# Nanobody variants against a Lacticaseibacillus XRE family transcriptional regulator

Target, an XRE family transcriptional regulator from Lacticaseibacillus: MAEKDQISAFSREIIDFQRKNHLTDTEMALNSHVSVEHIHNIKSMREMPDSSVVATLKDYMEHKPSGK

Starting nanobody binder, numbered sequentially along the chain: EVQLLESGGGEVQPGGSLRLSCAASGFTFDDYASSWYRQAPGKQREWVSTIFLNGKTNYAESVKGRFTISRDNAKNTLYLQMSSLRAEDTAVYYCAKYSLERDPETGDHDLKDYWGQGTLVTVKP

All structures and outcomes below were computed, and none was measured.

## CDR3 positions 108 to 111

The first design carried His109Glu in the binder's CDR3, where histidine had formed a backbone hydrogen bond to target Arg19. Predicted affinity increased, and this design became the current lead. Glu109 made a salt bridge with target Lys43, which probably outweighed the cost of approaching the target's negatively charged Asp25.

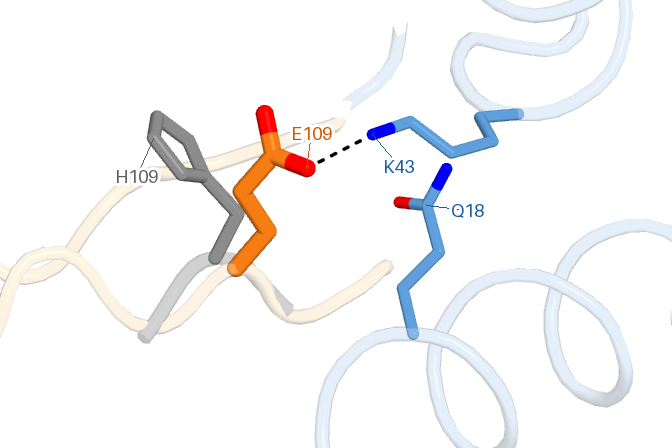
His109Glu is shown with target Gln18 and Lys43, with the old side chain in gray, the new one in orange and target residues in blue. Each close-up shows one of several predicted models, with close polar atoms joined by dashes; the text counts only contacts that most of the models share.

Asp108Ser and Leu111Val were introduced together. Binder Asp108 had rested against target Arg19, while Leu111 had contacted target Ser8, Arg12 and Met45 and made a backbone hydrogen bond to Arg12. The pair ranked far worse than the current lead. The binder could not be placed reliably, so although both shorter side chains might have lost packing, neither could be singled out.

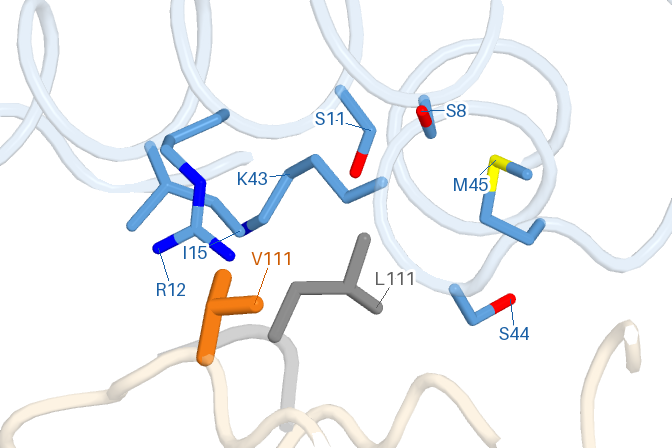
Leu111Val is shown with target Ser8, Ser11, Arg12, Ile15, Lys43, Ser44 and Met45.

Glu109Gly removed the binder side chain that paired with target Lys43 near Asp25. By the model, this design was much less likely to bind. No dependable pose emerged, but glycine cannot form the salt bridge and may also have made the loop too flexible.

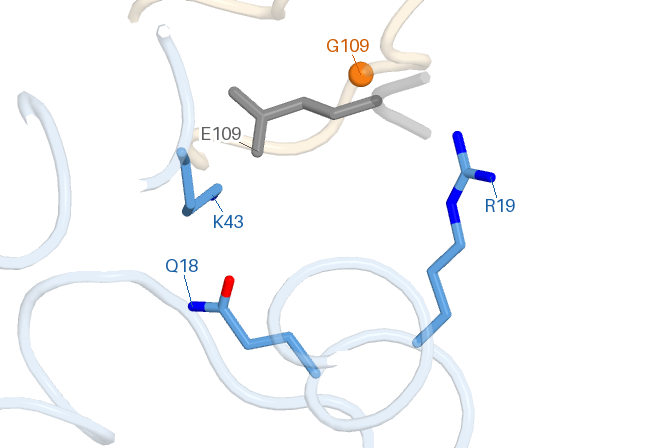
Glu109Gly is shown with target Gln18, Arg19 and Lys43.

Leu111Gln put a polar amide where the binder's leucine had lain against target Ser8, Arg12 and Met45. The modelled interaction got weaker. Glutamine kept the Arg12 contacts and added hydrogen bonds to that residue and the Ser8 backbone, but no longer reached Met45. Elsewhere, binder Trp47, Thr50 and Tyr98 gained hydrogen bonds, while Tyr37 lost contact with target Asp5 and Tyr98 with target Ser8. The extra hydrogen bonds apparently did not repay the lost nonpolar packing.

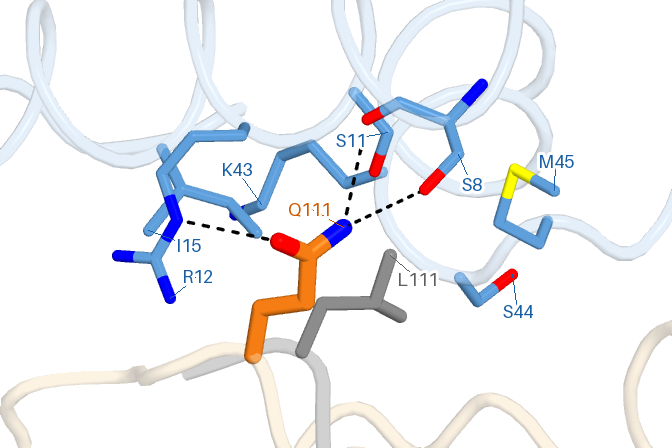
Leu111Gln is shown among target Ser8, Ser11, Arg12, Ile15, Lys43, Ser44 and Met45.

## CDR2 and the target loop around Met48

Asn58Tyr enlarged a CDR2 residue that touched target Met48. Predicted affinity was essentially unchanged, and the mutation was not kept. Tyrosine met the same methionine, and binder Tyr37 stopped packing against target Asp5. The ring found no additional partner, which may explain why it added nothing.

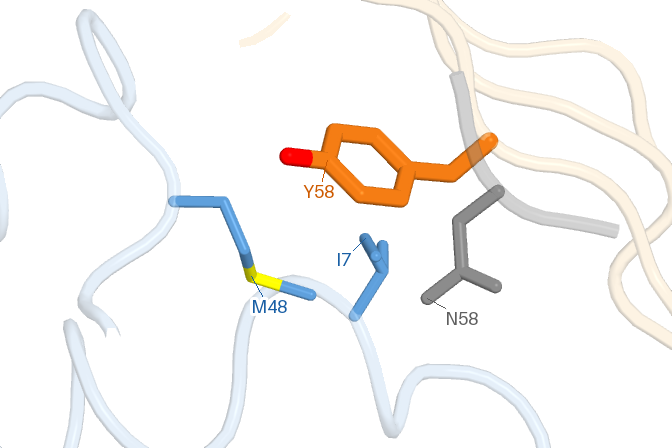
Asn58Tyr is shown with target Ile7 and Met48.

Phe52Val replaced a CDR2 aromatic ring that had contacted target Ile7, Glu47 and Met48. The design was predicted to bind better and became the current lead, now carrying His109Glu and Phe52Val. Valine retained those partners and added target Arg46. Binder Leu53 and Asn54 formed backbone-to-backbone hydrogen bonds with target Met45 and Arg46, respectively, and binder Thr50 replaced Tyr37 as the hydrogen-bond partner of target Asp5. The smaller, β-branched side chain probably let the two backbones settle together.

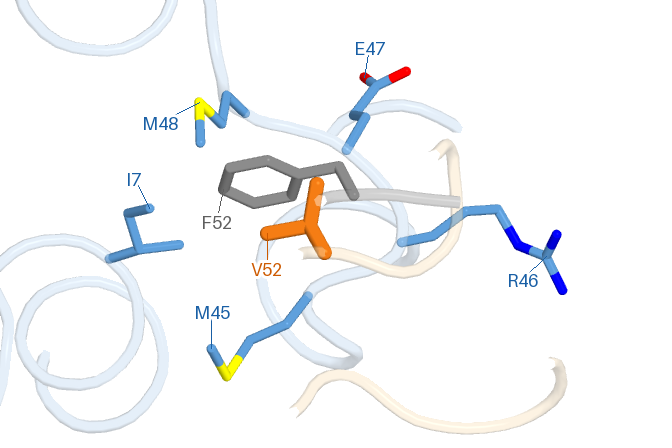
Phe52Val is shown with target Ile7, Met45, Arg46, Glu47 and Met48.

## CDR3 against the target helices

Leu100Gln changed a CDR3 leucine that sat against target Ile15, Lys43 and Ser44. Predicted affinity decreased sharply relative to the current lead, and the model gave no trustworthy arrangement of the complex. Because glutamine is close to leucine in size, its polarity was the likelier problem beside the nonpolar Ile15.

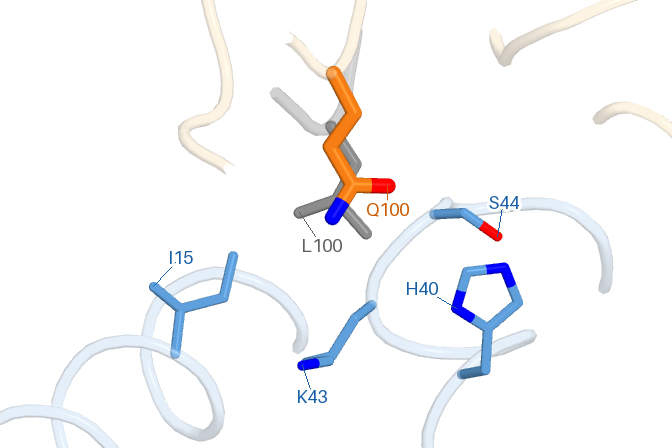
Leu100Gln is laid onto the earlier design's pose, with target Ile15, His40, Lys43 and Ser44.

Tyr98Phe removed the hydroxyl from a binder ring in contact with target Ser8 and Met45. This design ranked about level with the current lead, which kept its tyrosine. Phenylalanine preserved both contacts, suggesting that the ring did the packing and the hydroxyl contributed little.

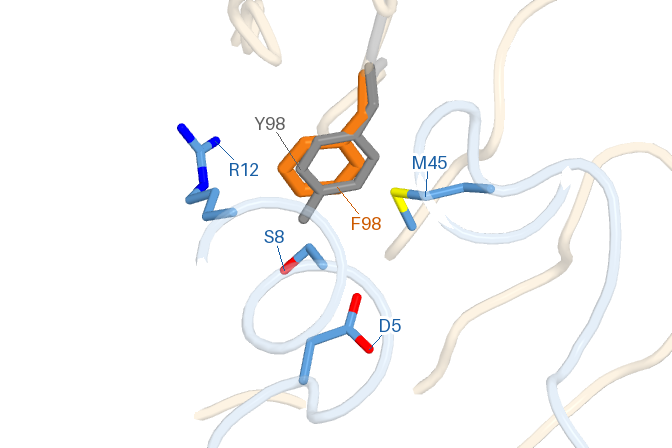
Tyr98Phe is shown with target Asp5, Ser8, Arg12 and Met45.

Asp110Glu was combined with Leu111Ile. Binder Asp110 had only grazed target Ile15 and Arg19, whereas Leu111 had fitted against target Ser8, Arg12 and Met45. The combination was predicted to bind worse. Glu110 remained peripheral, and Ile111 kept its Arg12 contacts but exchanged Ser8 and Met45 for target Ser11 and Ile15. This shift in packing was a plausible cause, although the mutations were not tested separately.

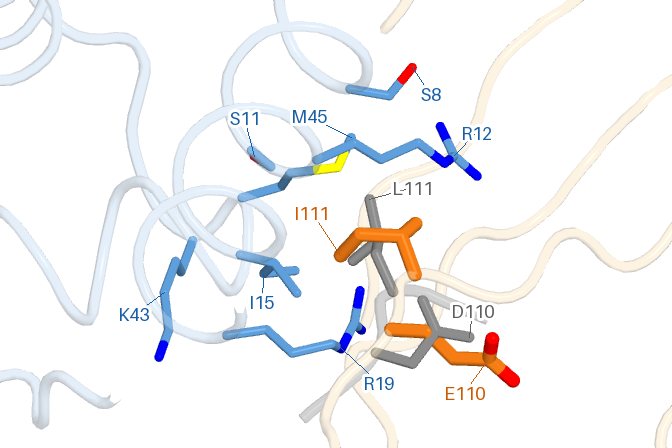
Leu111Ile and Asp110Glu are shown with target Ser8, Ser11, Arg12, Ile15, Arg19, Lys43 and Met45.

Leu111Glu placed a negative charge at the same binder site, where leucine had met target Ser8, Arg12 and Met45. The modelled interaction became much weaker. This happened even though Glu111 formed salt bridges with target Lys4 and Arg12, and binder Asp110 gained one with target Arg19. Glu111 lost the packing against Ser8 and Met45 and the backbone hydrogen bond to Arg12, and binder Tyr98 also left Ser8. Charge pairing seemed a poor substitute for leucine's fit, perhaps because stripping water from a carboxylate is costly.

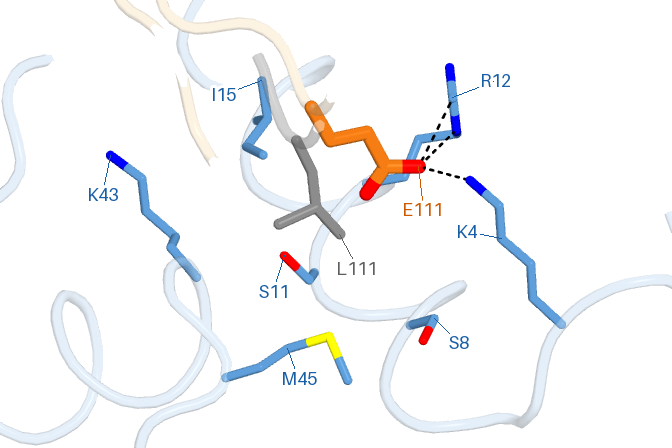
Leu111Glu is shown among target Lys4, Ser8, Ser11, Arg12, Ile15, Lys43 and Met45.

Leu100Trp set a large aromatic group where the binder's leucine had touched target Ile15, Lys43 and Ser44. It ranked far worse than the current lead. The pose was too uncertain to assign contacts, but tryptophan may have been too bulky. Together with Leu100Gln, the result suggested that this site required both nonpolar character and moderate size.

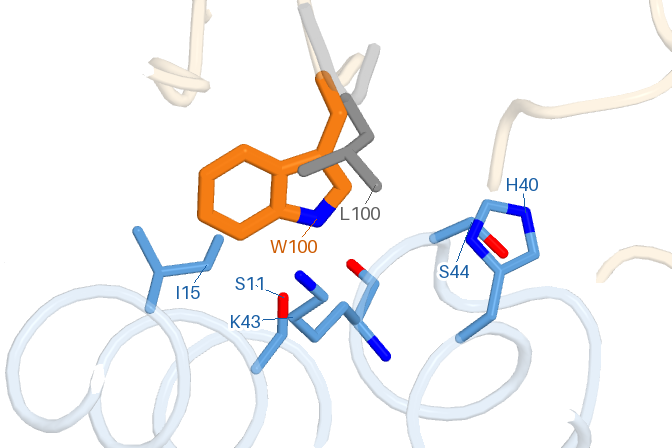
Leu100Trp is laid onto the earlier design's pose, with target Ser11, Ile15, His40, Lys43 and Ser44.

Glu109Tyr and Lys112Asp altered two charged binder residues. In the current lead, Glu109 paired with target Lys43, lay near Asp25 and made a backbone hydrogen bond to Arg19, while binder Lys112 only brushed target Arg12. The model judged this design less likely to bind. Tyr109 kept the backbone bond but lost the salt bridge, and Asp112 had no consistent target partner. The missing salt bridge was a likely explanation, though the charge reversal at 112 could have contributed.

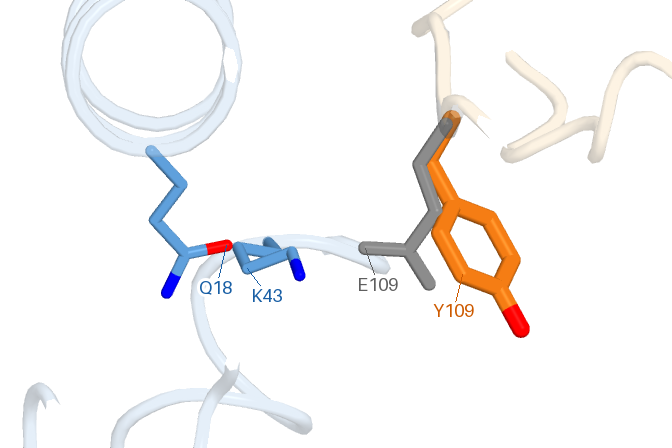
Glu109Tyr is shown with target Gln18 and Lys43.

Glu109Asp shortened the binder acid that paired with target Lys43, and the accompanying Asp110Ile replaced a residue in marginal contact with target Ile15 and Arg19. The modelled interaction stayed about as strong, and neither mutation was carried forward. Asp109 preserved the salt bridge, still near target Asp25, and lay against Ile15 and Lys43. Binder Ile110 scarcely reached Ile15. Either acid therefore appeared able to serve at 109, unless the two mutations had offsetting effects.

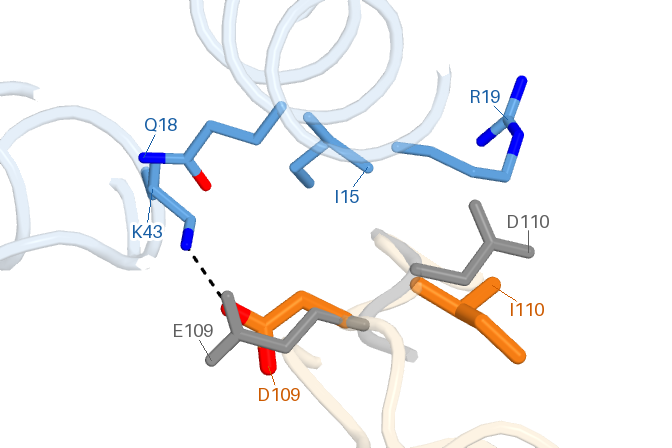
Glu109Asp and Asp110Ile are shown with target Ile15, Gln18, Arg19 and Lys43.

## The CDR2 backbone contacts and the CDR3 sites near target Lys43

Leu53Phe enlarged a CDR2 residue that rested on target Arg46 and shared a backbone-to-backbone hydrogen bond with target Met45. Predicted affinity decreased. Phenylalanine still touched Arg46, but the Met45 bond disappeared, and binder Asn54 lost its backbone bond to Arg46 and its contact with target Glu47. Binder Tyr37 took over from Thr50 at target Asp5, and binder Trp47 reached target Ile7. The larger ring probably pushed the paired backbones apart.

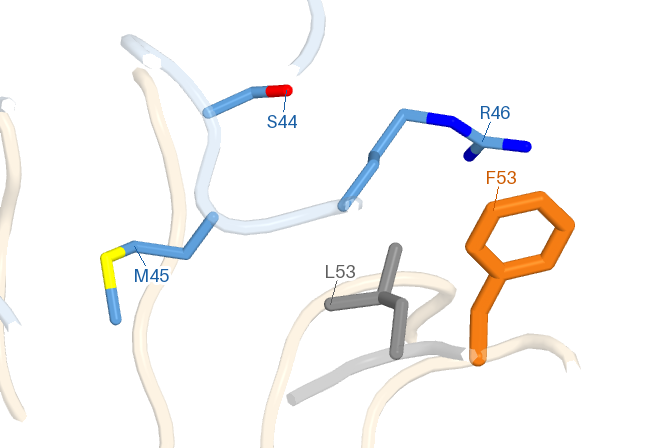
Leu53Phe is shown with target Ser44, Met45 and Arg46.

Asn54Lys was paired with Leu100Gln. Binder Asn54 had bonded to the backbone of target Arg46 and touched Glu47, and binder Leu100 had contacted target Ile15, Lys43 and Ser44. This design was predicted to bind far worse, and its position on the target was unresolved. Leu100Gln alone had already caused a large loss, so the effect of lysine at 54 remained unknown.

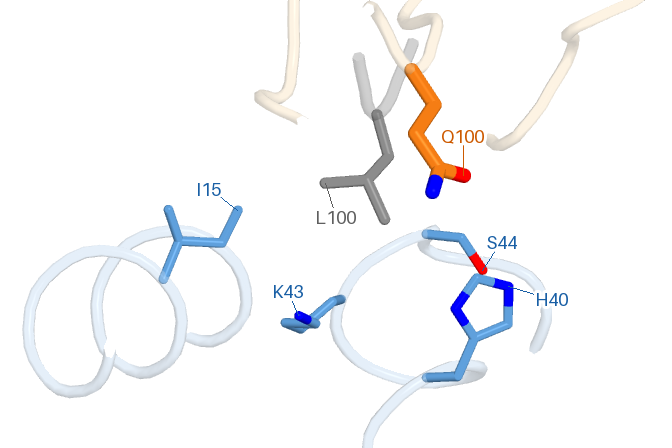
Leu100Gln is overlaid on the earlier design's pose, beside target Ile15, His40, Lys43 and Ser44.

Val52Asn and Glu109Ala also changed both binder loops. Valine had packed against target Ile7, Arg46, Glu47 and Met48, and glutamate had supplied the salt bridge to target Lys43. Binding became much less likely by the model, which settled on no clear pose. A polar group at 52 and the missing charge at 109 were both plausible causes, but their effects could not be separated.

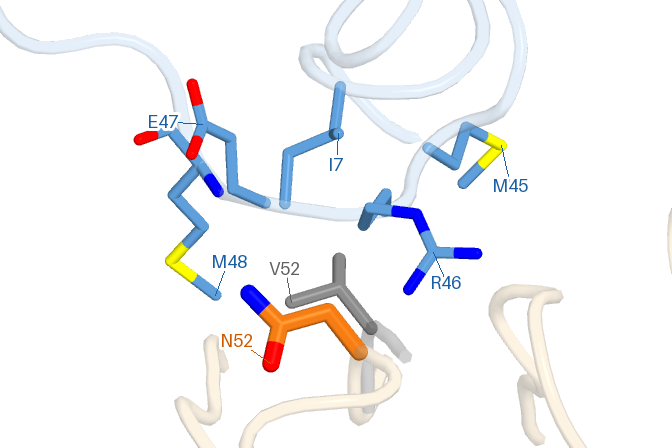
Val52Asn is laid onto the earlier design's pose, with target Ile7, Met45, Arg46, Glu47 and Met48.

Leu53Val and Asn58Thr brought two β-branched residues into CDR2. Binder Leu53 had touched target Arg46 and bonded to the Met45 backbone, while binder Asn58 had contacted target Met48. The design ranked better and became the current lead. Val53 and Thr58 kept the same partners, so the contacts did not explain the gain. Such residues favor an extended backbone and may have steadied CDR2, but neither mutation could be credited alone.

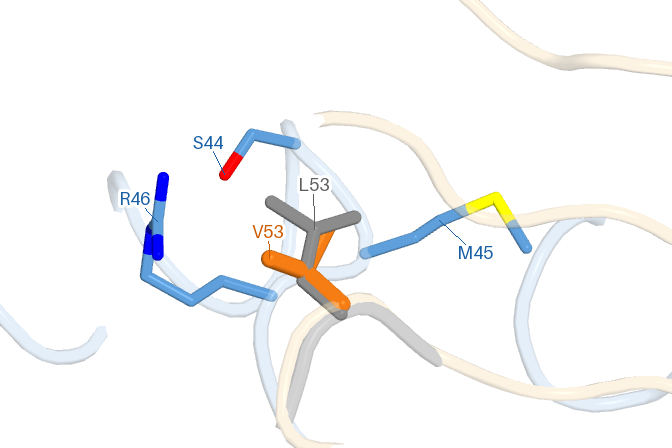
Leu53Val is shown with target Ser44, Met45 and Arg46.

## The whole interface

The best design overall carried Phe52Val, Leu53Val, Asn58Thr and His109Glu. It ranked far better than the starting nanobody, and its interface was predicted with confidence.

Its sequence was: EVQLLESGGGEVQPGGSLRLSCAASGFTFDDYASSWYRQAPGKQREWVSTIVVNGKTTYAESVKGRFTISRDNAKNTLYLQMSSLRAEDTAVYYCAKYSLERDPETGDEDLKDYWGQGTLVTVKP

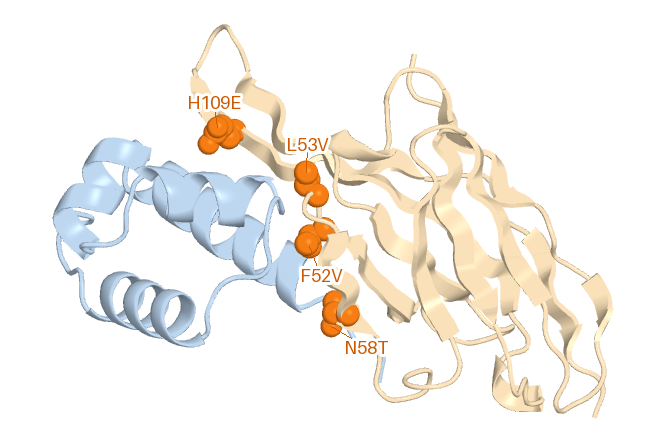
The final complex is shown with the target in pale blue, the binder in pale orange and the side chains that differ from the start as orange spheres.

Along the target loop from Met45 to Met48, the predictions favored a compact CDR2 that maintained backbone hydrogen bonds from binder positions 53 and 54. Valine at 52 did best, together with the pairing of valine at 53 and threonine at 58. Aromatic rings ranked worse at 52 and 53 and offered no gain at 58.

Against the target helices, the predictions favored leucine at binder positions 100 and 111, and an acid at 109 to pair with target Lys43. Tyrosine and phenylalanine served about equally at binder position 98. The best design also retained a salt bridge from binder Asp113 to target Arg12 and had framework contacts with the target's N-terminus, although no mutation tested these directly.

The choices to avoid, by the model, were polar or oversized residues at binder position 100, removal of the acid at 109, and polar or charged residues at 111, where new hydrogen bonds and salt bridges did not make up for leucine's packing.